A methionine on a helix gives this site its character, offering a flexible, greasy side chain next to a strand whose backbone is open to pairing. The target is a thioesterase family protein from Streptomyces, and the binder is a 64-residue miniprotein. All structures and binding outcomes here are computed, and none has been tested by experiment.

Target sequence: MTSADSDAPVGVYEVVAVHFEDLDAYGMVHHNKYPFLFERAFNGYLIRKGFSFGRASGSPAEMLQVVRSMEVTYDVPITRLGEIHVQFWLEHVGRSSFTYKFVIWSADRATVHARGTRAMVNLDAVTLRPAPLTPDLLEFSRPLMSDDLLAALEAMKAGG

Starting binder: SDDYLIMNIPREDLPLVKEFLRRRKLRFRVFGERKKKAVVVVFFEDGEFSFTFLSELEEFLREN

Here is the predicted structure of the unmutated complex.
């Protein structure tokens, strides 16, 4: 699969419903709700794909995923109830961290409502210090990675 | 062992990203240079977390 002009799909799209309680007094989704819209999409994706943080491994040594930072740019207010489409992918992968980028689209994907990033850190749940991303989490996250990002990650694992 | 960060970088930004990394004397590798986004792996000594690094890189790109 080699092409100088490849337009490979970026990440995944998840459908999220905007509910009445998401609207503010102006009939718009409050700016503070946009991180939750991404969170609903992200968690829905994880659940749909069967990923479980913590005890899924049967090991007492558990990992904790925490948000280190979140940035949102508000392009066009969401003023309709119903579905929106949240697109997200991994932009950066560190030894202990993921940086997600996301785009919140209208249902017909003709309008960008918002764009943003969410930086997450994998922590050892006992020490609360950064710990390497687990093999299971990395494998689970492959659909969010470009082919070149995957190749680079594999090269890092082989190089020790 | 070394710490690292793997980044998707818009191809048009790659020259400036390389300049930024060189100024900081950081080792790096580049993948996918023919694509719209290149992938850059940066290596860090001492396991330093890279989020401050990312903010500084973004500011550098914005200024240049």
């Amino acid at each position: 699969m080699t092409s100088a002009d490849s337009d490979a799909p970026v990440g995944v799209y998840e459908v999220v419903a905007v509910h009445f309680e998401d609207l503010d007094a102006y009939g718009m989704v409050h700016h503070n709700k946009y991180p939750f819209l991404f969170e609903r999409a992200f968690n829905g994706y994880l659940i749909r794909k069967g990923f479980s943080f913590g005890r899924a491994s049967g090991s007492p040594a558990e990992m904790l995923q925490v948000v280190r930072s979140m940035e949102v740019t508000y392009d066009v207010p969401i003023t309709r109830l119903g579905e929106i489409h949240v697109q997200f992918w991994l932009e950066h992968v560190g030894r202990s961290s993921f940086t997600y980028k996301f785009v919140i689209w209208s249902a017909d994907r003709a309008t960008v409502h918002a764009r943003g990033t969410r930086a997450m850190v994998n922590l050892d749940a006992v020490t609360l210090r950064p710990a390497p991303l687990t093999p299971d989490l990395l494998e689970f996250s492959r659909p969010l990675m470009s082919d070149d990002l995957l190749a680079a990650l594999e090269a890092m694992k082989a190089g020790g | 062992s070394d710490d690292y960060l793997i980044m998707n970088i818009p191809r048009e930004d790659l020259p400036l990203v390389k300049e930024f990394l060189r100024r900081r004397k950081l080792r790096f590798r580049v993948f996918g240079e023919r694509k719209k986004k290149a992938v850059v792996v940066v290596f860090f000594e001492d396991g330093e977390f890279s989020f401050t690094f990312l903010s500084e890189l973004e500011e550098f790109l914005r200024e240049n």

In the starting model, the binder's first strand hydrogen-bonds to the target's backbone at Glu91, Val93 and Arg95. Side chains from the binder's sheet cover the target helix running from Asp148 to that methionine, Met156. Each mutant is built on the current lead, the best design so far, and compared with it.

Q: Can Met7Ile out-bind the starting design?

A: Yes, it is predicted to. Both side chains sit on the binder's first strand and rest against the target's His92. Nearby, binder Asn8 trades a hydrogen bond to target Leu90 for one to His92, while binder Phe31 reaches target Ala155. Isoleucine's branched side chain favors strands, so it may steady the pairing edge. This mutant becomes the current lead.

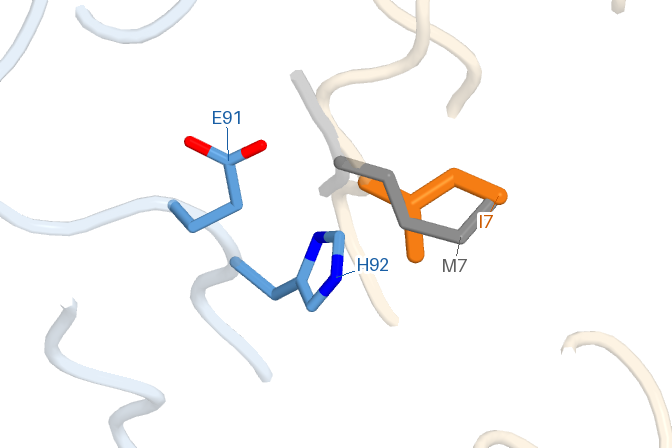
Met7Ile near target Glu91 and His92, with the old side chain in gray, the new one in orange and target residues in blue. These views use one predicted model apiece and draw its polar contacts as dashes; the text counts only contacts that most of the models share.

Q: Which binds more tightly in the model, Tyr4Val or the current lead?

A: The lead, by a wide margin. Binder Tyr4 lies against target Gly94, Arg95 and Met156 and makes a backbone hydrogen bond to Arg95. With valine, no reliable complex emerges. Valine suits strands too, but is probably too short to replace the ring.

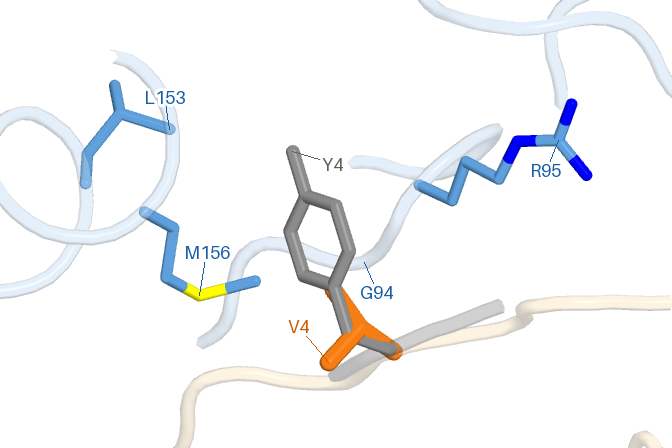
Tyr4Val with target Gly94, Arg95, Leu153 and Met156.

Q: Is Tyr4Glu+Phe43Trp expected to increase affinity?

A: No, a large decrease is expected, and the binder's placement becomes uncertain. Both original rings touch target Met156, with Phe43 reaching from the binder's third strand. Glutamate could in principle pair with target Arg95, but it would bring charge to a greasy patch, and tryptophan might crowd the helix. Either mutation could be responsible.

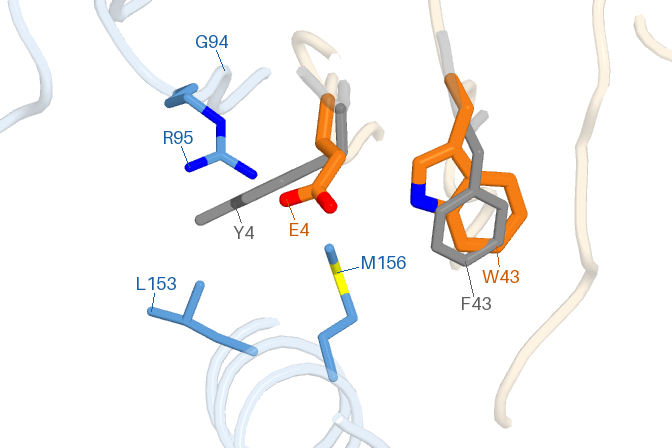
Tyr4Glu+Phe43Trp with target Gly94, Arg95, Leu153 and Met156.

Q: Can Phe31Leu+Lys35Tyr beat the current lead?

A: No, it is predicted to fall short. On the binder's second strand, Phe31 covers target Ala152 and Ala155, whereas leucine reaches only Ala152. The loop residue Lys35 leans on target Asp148, but tyrosine finds no lasting partner. Both losses may contribute.

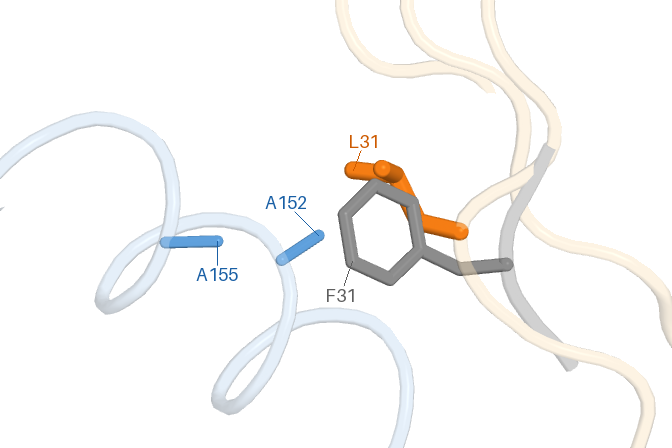
Phe31Leu with target Ala152 and Ala155.

Q: Between Ile6Ala and the current lead, which is the tighter predicted binder?

A: The lead, by far. Binder Ile6 pairs its backbone with target Val93 and sets its side chain against Leu149, Ala152 and Leu153 on the helix. The alanine mutant has no dependable binding geometry, plausibly because a methyl group leaves this hydrophobic space unfilled.

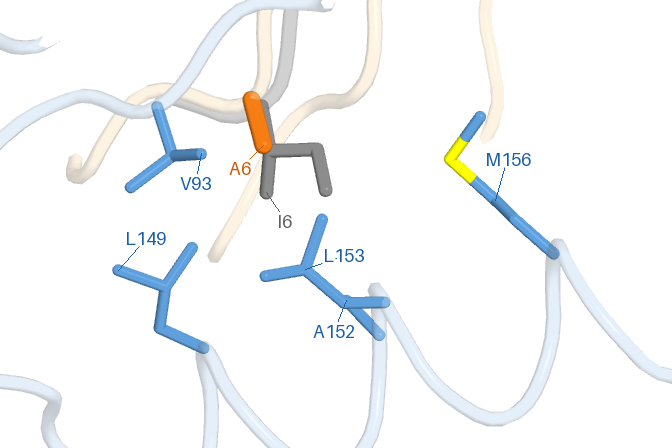
Ile6Ala with target Val93, Leu149, Ala152, Leu153 and Met156.

Q: Should Asp3Leu+Ile6Trp raise affinity?

A: No, a steep drop is predicted, with no convincing bound arrangement. Binder Asp3 only grazes target Arg95, while Ile6 is tucked between the target's strand and helix. Tryptophan may be too bulky there, though losing a negative charge near the arginine could also matter.

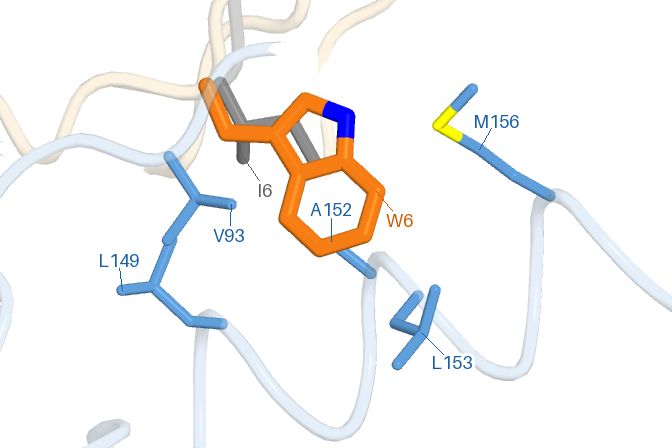
Ile6Trp with target Val93, Leu149, Ala152, Leu153 and Met156.

Q: Can Tyr4Asn out-bind the current lead?

A: No, it falls far short in the prediction, and the model cannot settle on a complex. Asparagine can form hydrogen bonds, but it lacks the broad face that tyrosine lays against target Gly94, Arg95 and Met156. As with valine, the missing ring is a likely cause.

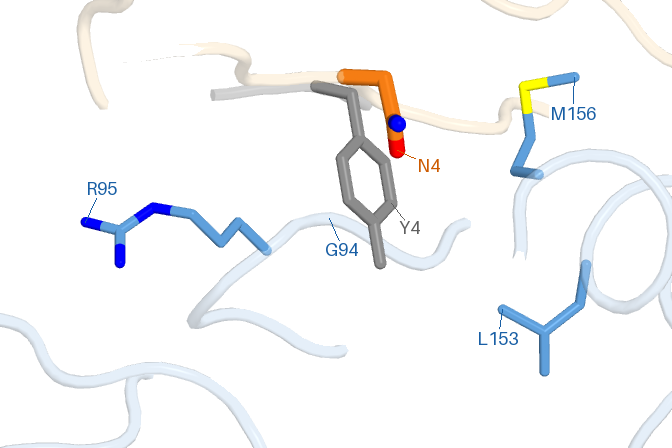
Tyr4Asn with target Gly94, Arg95, Leu153 and Met156.

Q: Compare Tyr4Trp with the current lead: which is modelled to bind more tightly?

A: The mutant. Tryptophan keeps tyrosine's contacts, including the backbone bond to target Arg95, and also reaches target Val93 and Leu153. Its larger ring system seems to bridge strand and helix more fully, which fits the losses with smaller residues. Trp4 joins Ile7 in the lead.

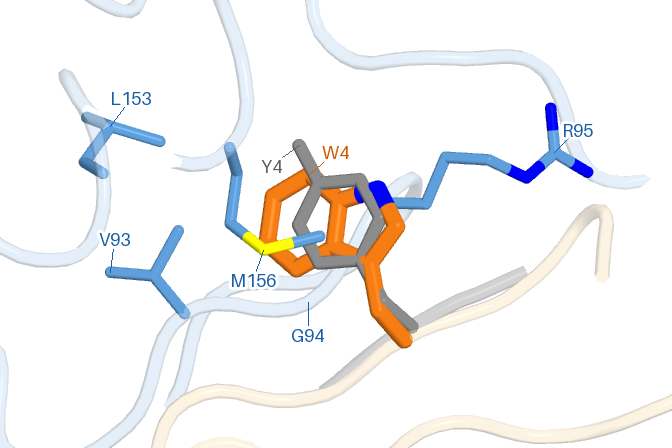
Tyr4Trp with target Val93, Gly94, Arg95, Leu153 and Met156.

Q: Is Leu5Trp+Asn8Val expected to improve affinity?

A: No, a decrease is expected. Binder Leu5 only brushes target His92, Val93, Gly94 and Ser97, and tryptophan presses against all four. However, Val8 loses asparagine's hydrogen bonds and packing with target Glu91, keeping only the bond to His92. Binder Lys37 also loses its salt bridge to Glu91. The added surface may not make up for a loosened strand end, but the two mutations cannot be judged separately.

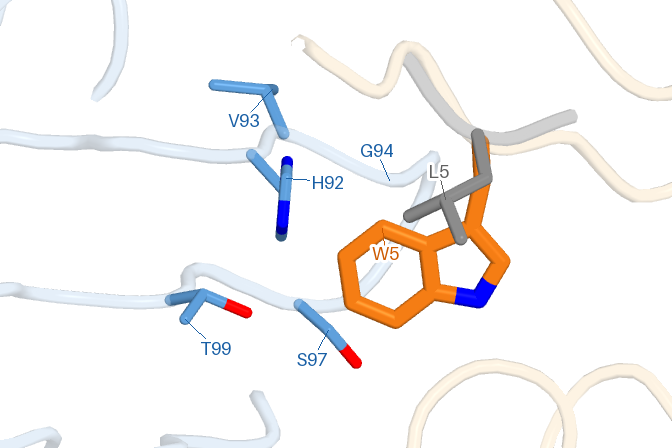
Leu5Trp with target His92, Val93, Gly94, Ser97 and Thr99.

Q: Can Asn8Ser+Pro10Lys outdo the current lead?

A: Yes, according to the prediction. Binder Ser8 preserves asparagine's interactions with target Glu91 and His92, and neither proline nor lysine at position 10 holds a steady contact. The contacts do not explain the gain, and neither mutation can claim it alone. Both are carried forward.

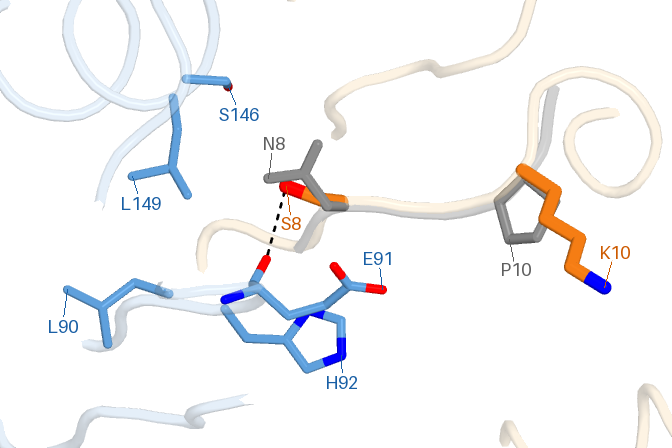
Asn8Ser+Pro10Lys with target Leu90, Glu91, His92, Ser146 and Leu149.

Q: Which has the stronger computed binding, Ile6Met or the current lead?

A: The lead, by a long way. Methionine keeps the backbone bond to target Val93 and the contacts with Leu149, Ala152, Leu153 and Met156, and even adds packing against Val93. Elsewhere, binder Trp4 shifts from Leu153 to Val93, and binder Lys35 replaces Arg34 in a salt bridge to target Asp148. These changes hardly explain so large a loss. Isoleucine's compact, branched shape may matter more than hydrophobicity alone.

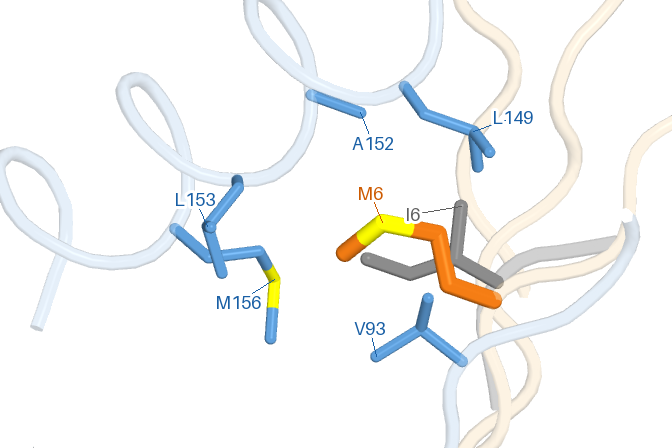
Ile6Met with target Val93, Leu149, Ala152, Leu153 and Met156.

Q: Is Val39Ile likely to increase affinity?

A: No, a decrease is predicted. Val39, on the binder's third strand, meets target Asp148 and Leu149, but isoleucine meets only Asp148. Binder Ser8 also loses a hydrogen bond to the backbone of target Glu91. The extra carbon may nudge the sheet out of its close fit.

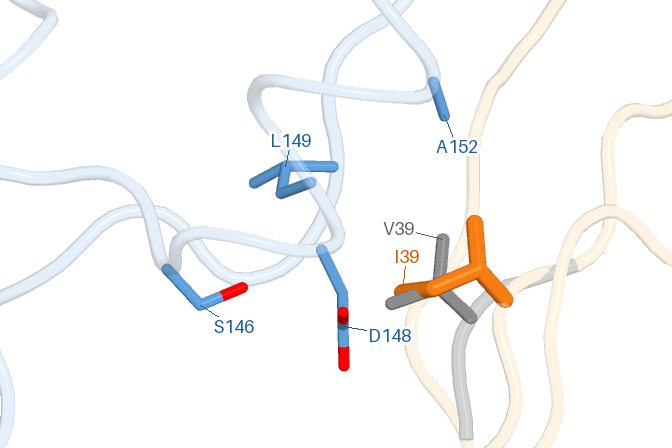
Val39Ile with target Ser146, Asp148, Leu149 and Ala152.

Q: Can Leu54Ser bind better than the current lead?

A: No, it is predicted to be much weaker. Leu54, on the binder's second helix, rests against target His92. Serine swaps that packing for a hydrogen bond, while binder Ser8 loses its bond to His92 and one to Glu91. A small polar group appears to be a poor substitute for leucine's fit against the histidine ring.

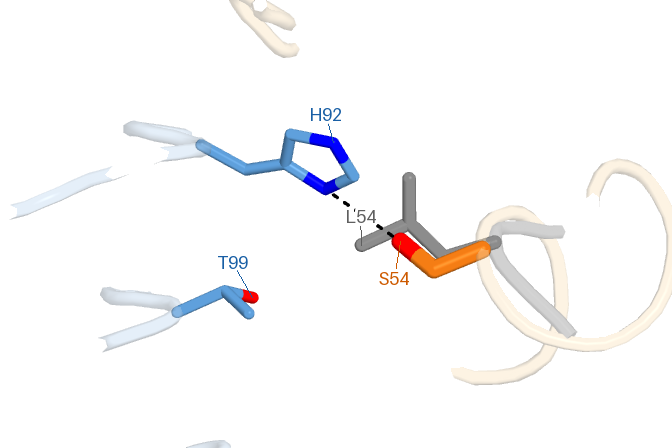
Leu54Ser with target His92 and Thr99.

Q: Compare Phe31Leu alone with the current lead: which should bind more tightly?

A: The lead, with a large predicted advantage. Binder Phe31 now spans target Ala151, Ala152 and Ala155, while leucine touches Ala152 and Met156. Binder Ser8 loses its hold on target Glu91, and a new salt bridge from binder Glu58 to target Lys101 does not rescue the design. The small alanines probably form a flat surface that suits a ring.

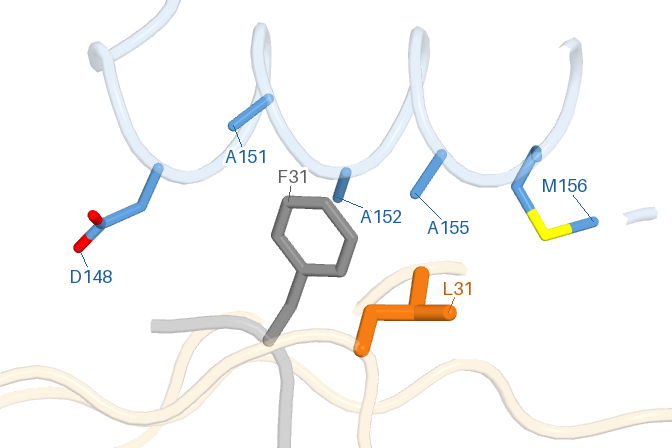
Phe31Leu with target Asp148, Ala151, Ala152, Ala155 and Met156.

Q: Is Gly32Ala expected to raise affinity?

A: Yes, an increase is expected. Gly32, on the binder's second strand, scarcely reaches target Asp148, and alanine's methyl group makes firm contact. It may fill a small gap and stiffen the strand. The gain comes despite losing the salt bridge from binder Lys37 to target Glu91. Ala32 enters the lead.

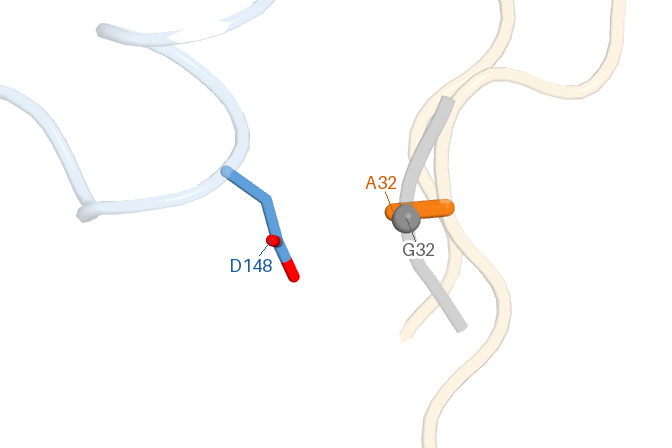
Gly32Ala with target Asp148.

Q: Can Ala32Met out-bind the current lead?

A: No, it falls short in the model. Methionine touches target Asp148 just as alanine does and finds no new partner. The contacts leave the loss unexplained, though a long, greasy chain may gain little beside a charged residue when a methyl group already reaches it.

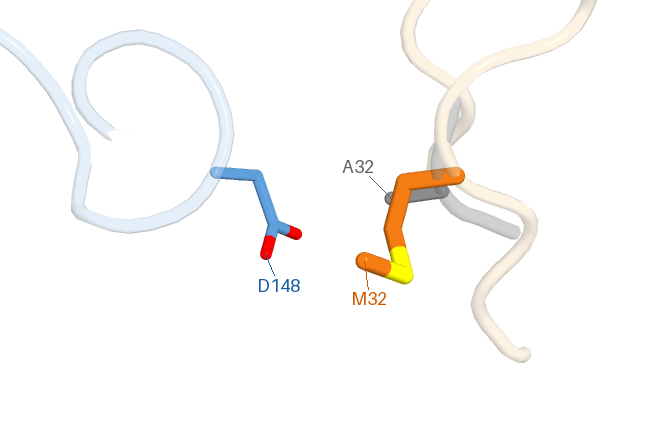
Ala32Met with target Asp148.

Q: Which is predicted to bind more tightly, Arg34Ile+Leu54Ile or the current lead?

A: The lead, by a wide margin. Arg34, in a binder loop, touches target Ala4 and forms a salt bridge with target Asp148. Isoleucine keeps only packing against Asp148. Binder Ile54 still meets target His92, but Ser8 loses a hydrogen bond to target Glu91. The lost charge pair is a plausible cause, as is isoleucine's poorer fit in a helix.

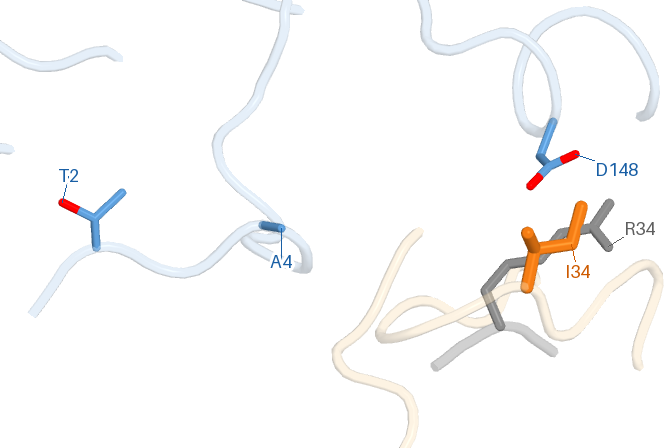
Arg34Ile with target Thr2, Ala4 and Asp148.

The best design overall is Tyr4Trp+Met7Ile+Asn8Ser+Pro10Lys+Gly32Ala. It is predicted to bind far better than the starting design, and its interface is modelled with confidence.

Final binder: SDDWLIISIKREDLPLVKEFLRRRKLRFRVFAERKKKAVVVVFFEDGEFSFTFLSELEEFLREN

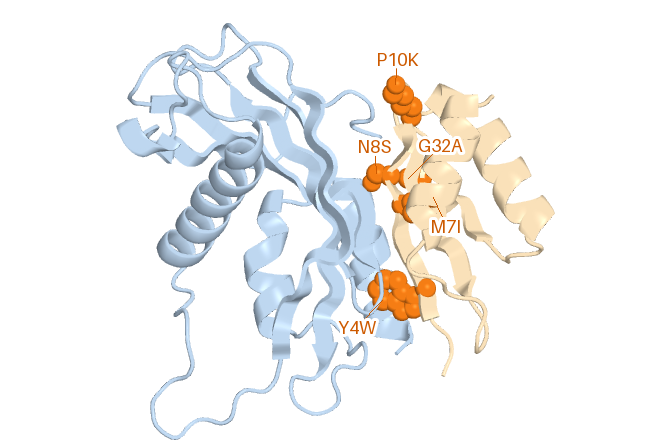
The final complex, with the target in pale blue, the binder in pale orange and the side chains that differ from the start as orange spheres.

For this target, the predictions favor a binder strand that pairs with the target's backbone from Glu91 to Arg95. That strand does best with a large aromatic at position 4 and isoleucine at position 6, both reaching the target helix around Leu153 and Met156. Isoleucine at 7 and leucine at 54 suit target His92. A small polar residue at 8 keeps the bonds to target Glu91, although serine is only tested together with Lys10.

Along the target helix, the models prefer binder Phe31 over the alanines, with compact Ala32 and Val39 near Asp148. Binder Arg34 supplies a salt bridge there and Val41 and Phe43 cover target Met156, though their individual worth is untested. The predictions argue against small residues at position 4, straying from isoleucine at 6, removing the ring at 31, and adding bulk at 32 or 39. They also caution against loosening the bonds between binder position 8 and target Glu91, a change shared by several of the weaker mutants.